User: How does a nanobody grip a site where charged side chains sit among exposed nonpolar ones, and loops offer backbone groups in need of hydrogen-bond partners? The target is a DUF4326 domain-containing protein from Phaeodactylibacter sp.

Target sequence: MPKRIHRKTRYTKLPEGAVLVTRGSRWGNPFRLVEHGGEYTREESIRLYREYIIKKIREEPERYDLSLLRGKDLACSCKLEELCHGDVLLELANGPAFA

Starting nanobody: DVQLVESGGGLVQAGGSLRLSCAASGFTLDDYSMYWGRQAPGKGREWVSGIYAFSDITAYASSVKGRFTISRDNAKNTLYLQMNNLKPEDTALYYCVKFSFSRDKKGGAVEYSFYWGQGTQVTVSS

A model of the two together, with the target as the first chain:
């Protein structure tokens, strides 16, 4: 089953086929947490990210193609015990696809 | 125990309407993304509509968009599918589906699964 991977540093070796969903990627979460100098709590950031990324997928389906993530482990800087945008991406990529 | 009980199916003339209900127990409906799927005779299962966890954001298959509306009533813990302007090709067994998504806090693994109800039959005559 696909899972989240905590990437502690940029040198962290990733399993074969894992996909980076960090801020530098198209999948990054633009709703920065207060603890990282932003204005959002974790719950708010993730709620906003879900709405944001669904809109991106609908508006730019070639750039935000969930098939690129389906079945893949997703790597980000969040600790595994914390909710993060990677959880949203796992749900969307491995959940139902609507034609 | 998780349980999904669909109802509201039946026989209806083309152009008619039906409202399907899915009574959920054993979990809080709003905590999970919920879906309707269907299976026509001799065909595979297909996704019809979804409503995402903790939101009012919905999605629809192109074949039903503009005719079907998914909704939920969190006070009644019930998912709905309002089906308008029904067509013979909408004839199918309709399923309520719960998407389960969880984390193993110790190992960080994320698991997902689908729980399907028993289904309710919709038959649209021409």
């Amino acid at each position: 089953m696909p899972k989240r991977i905590h990437r502690k540093t940029r040198y962290t070796k990733l399993p074969e086929g894992a996909v980076l969903v960090t801020r530098g990627s198209r999948w990054g979460n633009p709703f920065r947490l207060v603890e990282h100098g932003g204005e959002y709590t974790r719950e708010e950031s993730i709620r906003l990210y879900r709405e944001y990324i669904i809109k991106k997928i609908r508006e730019e389906p070639e750039r935000y193609d969930l098939s690129l993530l389906r079945g893949k482990d997703l790597a980000c800087s969040c600790k595994l015990e914390e909710l993060c945008h990677g959880d949203v991406l796992l749900e969307l990529a491995n959940g139902p696809a609507f034609a | 125990d998780v349980q999904l009980v669909e109802s509201g199916g039946g026989l209806v003339q083309a152009g008619g309407s039906l409202r399907l209900s899915c009574a959920a127990s054993g979990f809080t409906l709003d905590d999970y993304s919920m879906y309707w799927g269907r299976q026509a005779p001799g065909k595979g299962r297909e996704w019809v509509s979804g409503i995402y966890a903790f939101s009012d954001i919905t999605a629809y298959a192109s074949s039903v968009k503009g005719r079907f509306t998914i909704s939920r009533d969190n006070a009644k813990n019930t998912l709905y599918l309002q089906m308008n302007n029904l067509k013979p090709e909408d004839t199918a067994l309709y399923y309520c589906v719960k998407f389960s998504f969880s984390r193993d806090k110790k190992g960080g693994a994320v698991e997902y699964s689908f729980y399907w109800g028993q289904g309710t039959q919709v038959t649209v005559s021409s």

Reply: It has to cover the nonpolar patches without stranding polar groups away from water. Every verdict on binding here is a prediction from a modelled interface, with structures and outcomes alike computed, not measured. Numbering is sequential along each chain, and residues belong to the binder unless marked as the target's.

User: What does the first trial, Y52I/A53Q in CDR2, do?

Reply: The modelled interface deteriorates. Y52 lies against target I54 and L92, which isoleucine only grazes. Q53 gains a hydrogen bond to target R50, but framework S62 loses its bonds to target A99. The losses seem to outweigh the gain, and the start remains the best design so far.

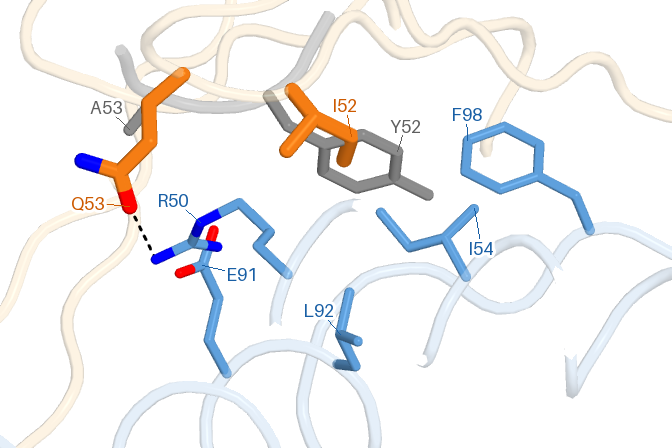
Y52I/A53Q near target R50, I54 and L92, with old side chains gray, new ones orange and target residues blue. Only one of the repeated predictions is pictured each time, with dashes for its possible hydrogen bonds; the description keeps to bonds found in a majority of the models.

User: What about F114Y in CDR3?

Reply: The modelled interface is about the same, so the edit is not kept. Either ring rests on target P96, and the hydroxyl adds no evident contact.

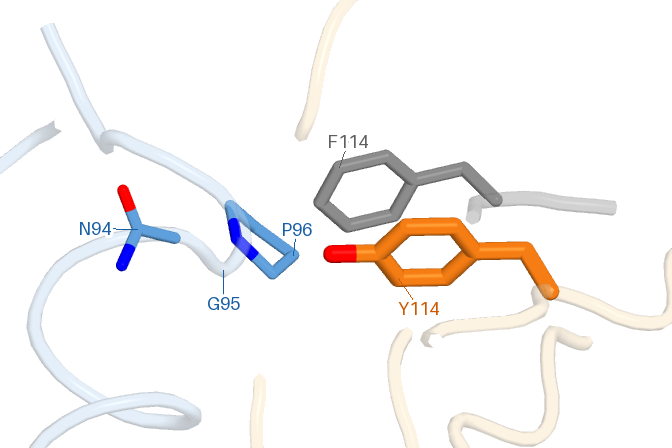
F114Y beside target N94, G95 and P96.

User: And F99R, also in CDR3?

Reply: The modelled interface deteriorates sharply. F99 lies over target E91 and G95, while the variant cannot be placed reliably. Arginine might seem a natural partner for glutamate, but apparently its charge cannot replace the ring's packing.

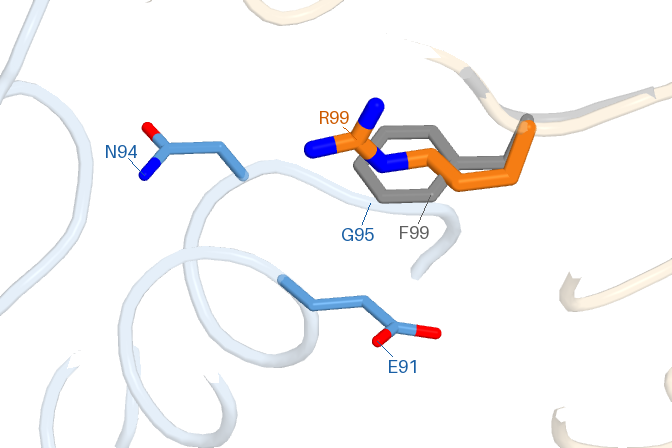
F99R laid onto the earlier pose, with target E91, N94 and G95.

User: How does Y35V/K105Y fare?

Reply: It brings a large deterioration. Y35 in CDR1 covers target P96 and F98, whereas K105 in CDR3 only brushes target E81. No dependable pose emerges afterward. Losing the Y35 ring is the likelier cause, though the edits are not separated.

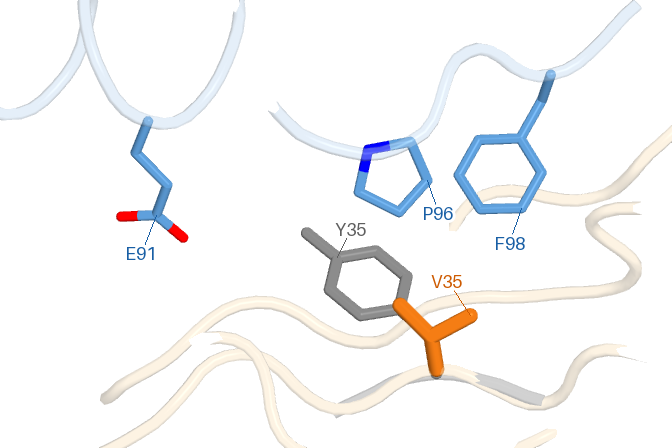
Y35V laid onto the earlier pose, with target P96 and F98.

User: What happens with Y35G/F114A?

Reply: The modelled interface deteriorates badly, and its arrangement becomes uncertain. Both original rings touch target P96. Proline packs well against aromatic faces, so removing two probably strips away much of its seat.

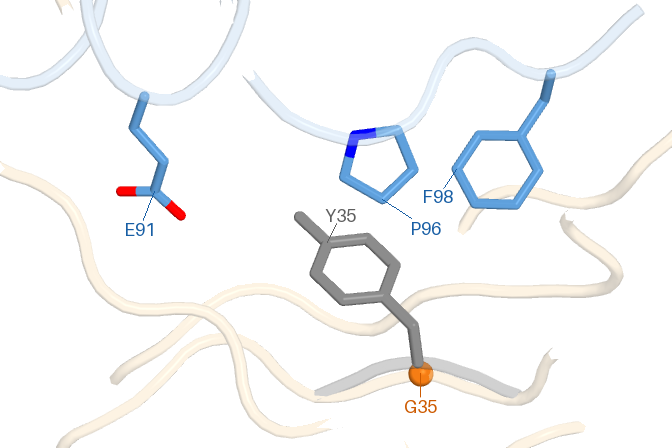
Y35G laid onto the earlier pose, near target E91, P96 and F98.

User: What does G50S/F99L give?

Reply: A much poorer modelled interface, with no trustworthy placement. G50 in CDR2 just reaches target F98, so serine may crowd that spot, while leucine lacks the flat face F99 presents to target E91 and G95. Either could be responsible.

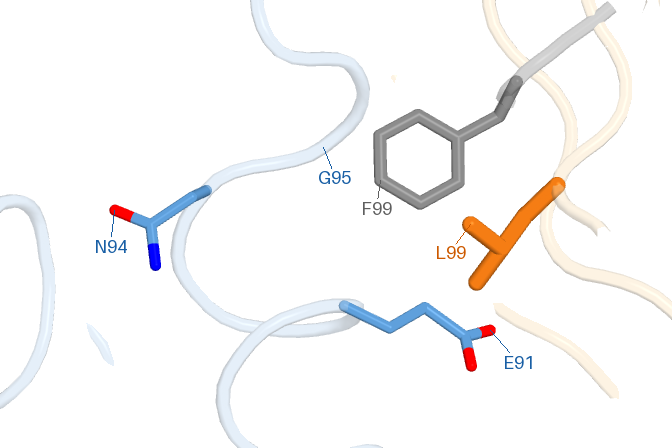
F99L beside target E91, N94 and G95.

User: And Y52M alone?

Reply: The modelled interface deteriorates. Methionine loses tyrosine's contact with target I54 and only skims target L92. Together with the first trial, this suggests that being nonpolar is not enough: spanning those two side chains seems to take a broad ring.

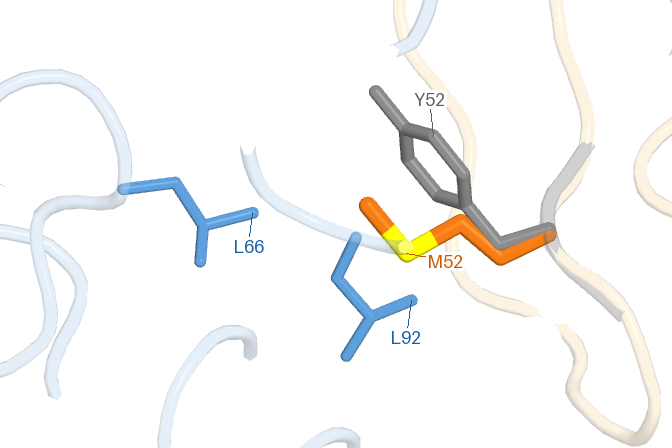
Y52M with the old binder laid onto the new pose, near target L66 and L92.

User: What comes of G50Q/T58I in CDR2?

Reply: The deterioration is severe, leaving no reliable new contacts to read. T58 hydrogen-bonds to target R58 through its backbone, which isoleucine could in principle also do. That casts suspicion on glutamine's bulk beside target F98, without proving it.

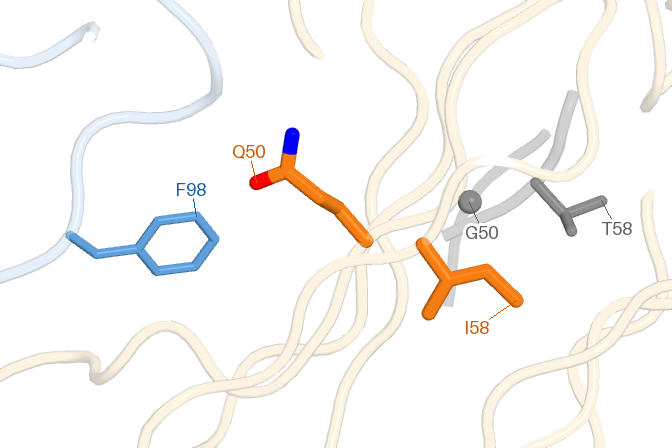
G50Q/T58I with target F98.

User: How about Y35R/F114Y?

Reply: The modelled interface deteriorates greatly, and the pose is unresolved. Since F114Y alone is neutral, Y35R is the probable cause, presumably because it removes the aromatic face against target P96 and F98.

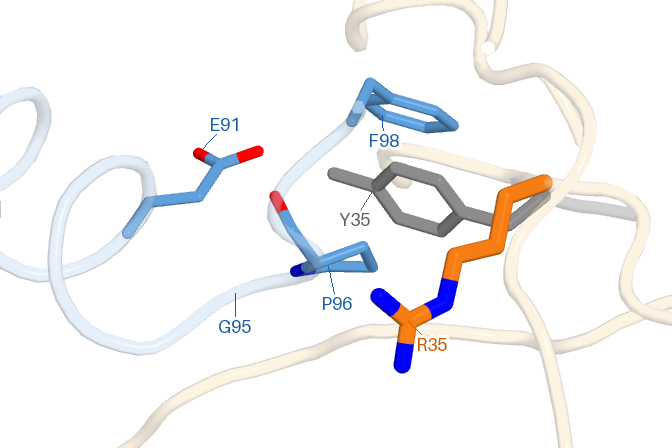
Y35R laid onto the earlier pose, with target G95, P96 and F98.

User: What does R103K/F114E do in CDR3?

Reply: It makes the modelled interface far worse, with no credible pose. R103, despite lying near positive target R4, forms a salt bridge with target D87 and hydrogen-bonds to the backbone of target L80 and E81. Lysine keeps the charge but has fewer donors, and glutamate takes a ring off target P96. Both may contribute.

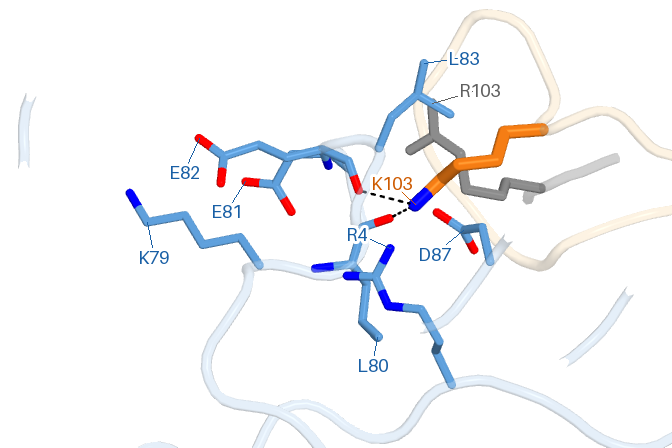
R103K among target R4, L80, E81 and D87.

User: And S33Y/G50S?

Reply: Again the modelled interface deteriorates steeply, and the binder's position is uncertain. S33 in CDR1 hydrogen-bonds to target E91, and G50 sits by target F98. Both edits enlarge small residues, so crowding is plausible.

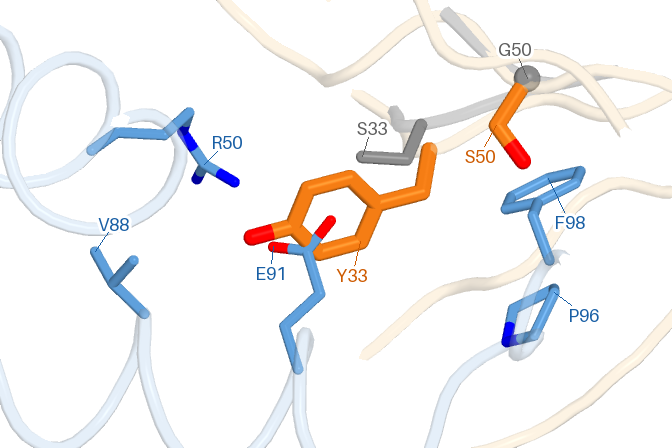
S33Y/G50S laid onto the earlier pose, with target R50, E91 and F98.

User: What is the outcome of F99Y/F114L?

Reply: A large deterioration. One edit adds a hydroxyl to the ring over target E91 and G95, and the other replaces the ring on target P96. Without a believable new pose, the contacts cannot say which matters.

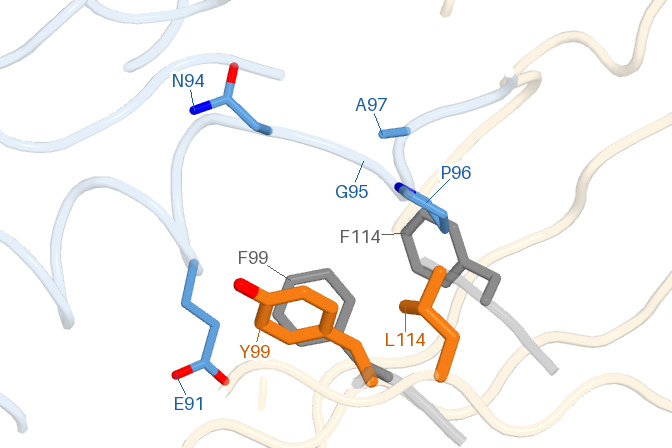
F99Y/F114L beside target E91, G95 and P96.

User: What about A109D in CDR3?

Reply: The modelled interface holds steady. Aspartate, like alanine, only grazes target K3, and no salt bridge appears. The start is still the best design so far.

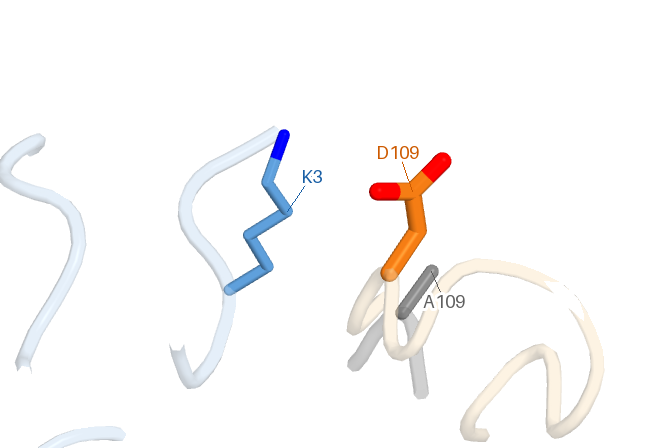
A109D beside target K3.

User: How does F54Y/F99Y fare?

Reply: The modelled interface improves, and both edits are carried forward. Y99 preserves the packing on target E91 and G95 and adds hydrogen bonds to their backbones. In CDR2, Y54 brushes target R50, where F54 has no steady contact. V110 gains packing on target P2, while S33 and T58 lose their hydrogen bonds.

The Y99 hydroxyl is an appealing explanation, though it is not isolated. Its acceptance here also points to F114L as the trouble in the earlier pairing.

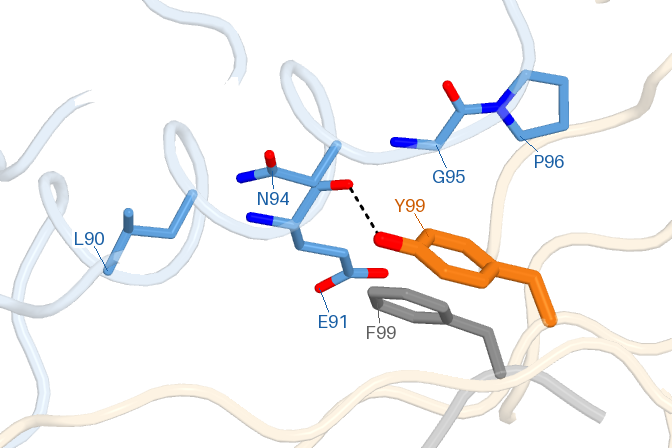
F99Y among target L90, E91, N94 and G95.

User: What does A109E do on that background?

Reply: It leaves the modelled interface essentially unchanged and is not kept. Alanine lightly touches target P2 and K3, and the longer glutamate packs against that lysine without a salt bridge. Neither acid seems to profit from the nearby charge.

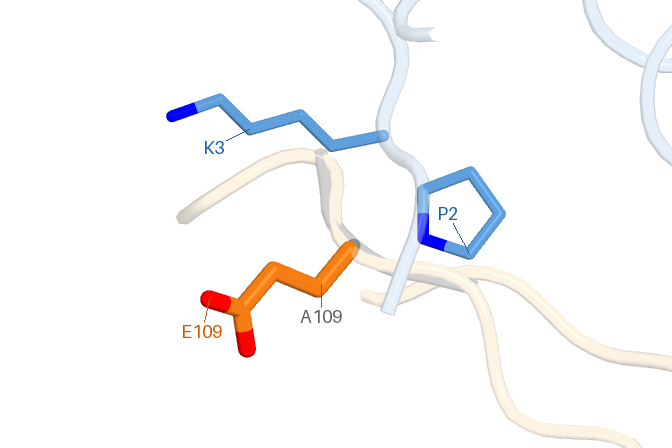
A109E beside target P2 and K3.

User: And G107T in CDR3?

Reply: The modelled interface improves, making this the best design so far. Glycine skims target K3 and L80, and threonine adds only a faint touch on target R4. Those contacts do not explain the gain, although threonine might restrain the loop.

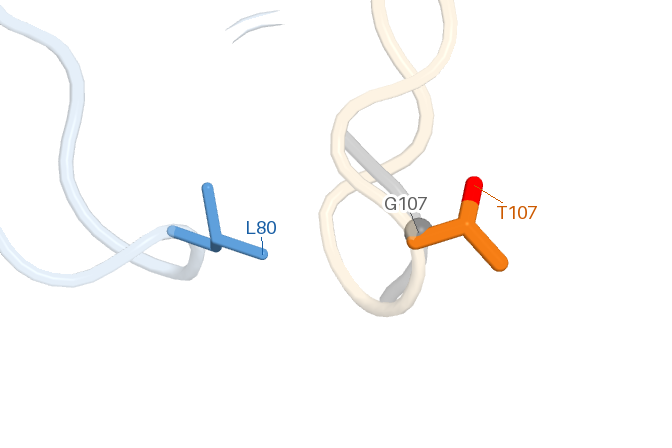
G107T beside target L80.

User: What happens with Y35R/G108Y?

Reply: The modelled interface deteriorates heavily, and the pose shifts. R35 still touches target P96 and bonds to the backbone of target G95, but loses target F98. In CDR3, Y108 packs against target L80 and E81, giving up glycine's backbone hydrogen bond with target R4. Despite some new packing elsewhere, Y52 leaves target I54 and S62 releases target A99. The new contacts apparently cannot repay the lost ones, and neither edit is kept.

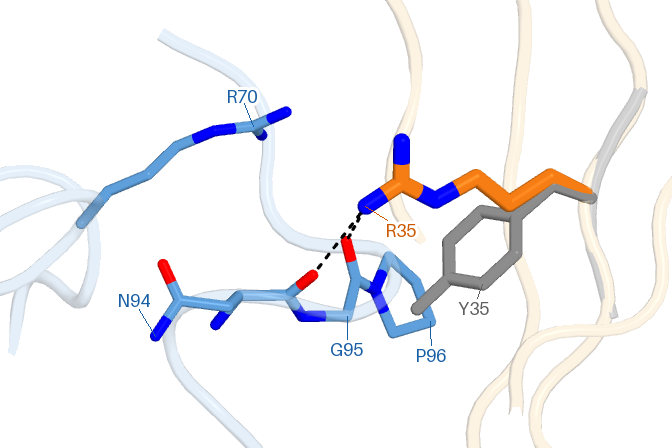
Y35R with the old binder laid onto the new pose, near target G95 and P96.

User: How about Y99D/Y112F in CDR3?

Reply: The deterioration is large, so both are dropped. D99 gives up tyrosine's packing and hydrogen bonds and puts a negative charge near target E91. F112 keeps contact with target N94, trading target M1 for target E91 and G95. S33 regains its bond to target E91, while F114 loses target G95. Ring loss and repulsion at position 99 are the likeliest causes, though Y112F may contribute.

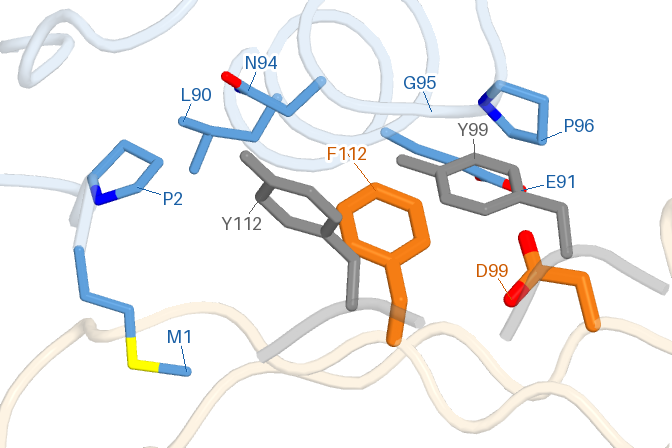
Y99D/Y112F among target M1, E91, N94 and G95.

User: What does S55V/D56S in CDR2 give?

Reply: The modelled interface improves, and both edits stay. Neither original residue has a steady target contact. V55 now rests against target E51, while S56 still has none. Nearby, the A53 backbone bonds to target R50, Y54 packs against that arginine, and I57 meets target K55. The loop seems to settle against the helix, perhaps helped by valine's nonpolar surface or by the removal of a negative charge.

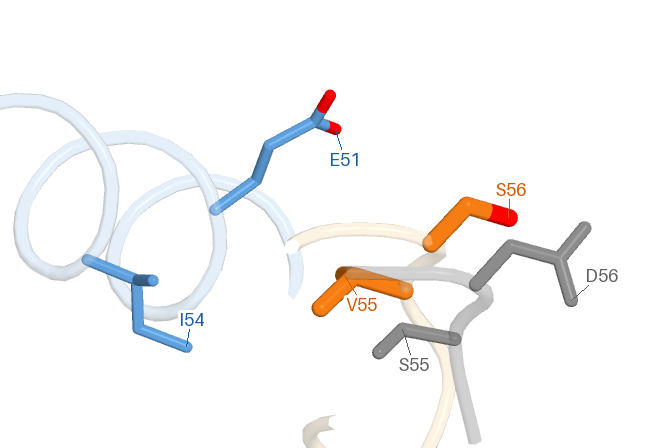
S55V/D56S beside target E51 and I54.

User: Which design comes out best overall?

Reply: The one carrying F54Y/S55V/D56S/F99Y/G107T. Its modelled interface is far better than the start's and is predicted with confidence.

Final sequence: DVQLVESGGGLVQAGGSLRLSCAASGFTLDDYSMYWGRQAPGKGREWVSGIYAYVSITAYASSVKGRFTISRDNAKNTLYLQMNNLKPEDTALYYCVKYSFSRDKKTGAVEYSFYWGQGTQVTVSS

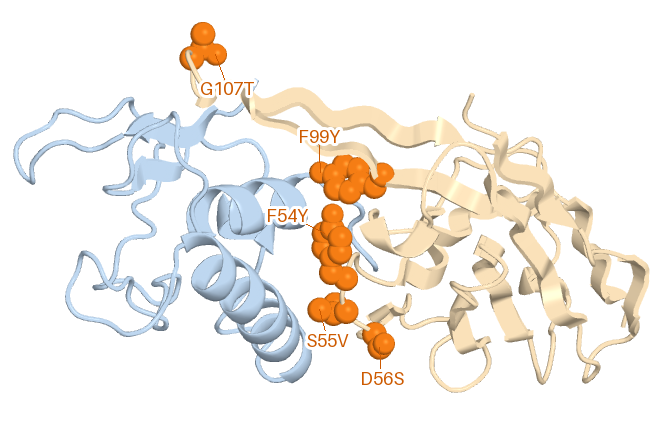
The whole final complex, with the target pale blue, the binder pale orange and side chains that differ from the start as orange spheres.

User: What does this target want from a binder?

Reply: The predictions favor aromatic faces around the target's C-terminal loop: Y35 and framework W47 against target P96 and F98, and phenylalanine or tyrosine at 114 against target P96. At 99 they favor a ring over target E91 and G95, with tyrosine also bonding to their backbones. Y52 spans target I54 and L92, while Y54, V55 and I57 pack along the helix from target R50 to K55.

Polar contacts in the best model often use the target's backbone. S62 bonds to target A99, G108 to target R4, and V110 to target P2, while R103 combines backbone bonds with a salt bridge to target D87. Some of these positions are never varied, so their importance is inferred from the structure alone. Threonine is favored over glycine at 107, for unclear reasons.

The predictions disfavor replacing the rings at 35, 52, 99 and 114 with aliphatic or charged side chains. Designs that enlarge S33, G50 or G108, or swap R103 for lysine, also fare poorly, though that evidence comes from paired edits, as does the evidence for ring loss at 35 and 114. An acid at 109 brings no predicted gain. Overall, the predictions favor keeping the aromatic packing and adding hydrogen bonds and close contacts around it.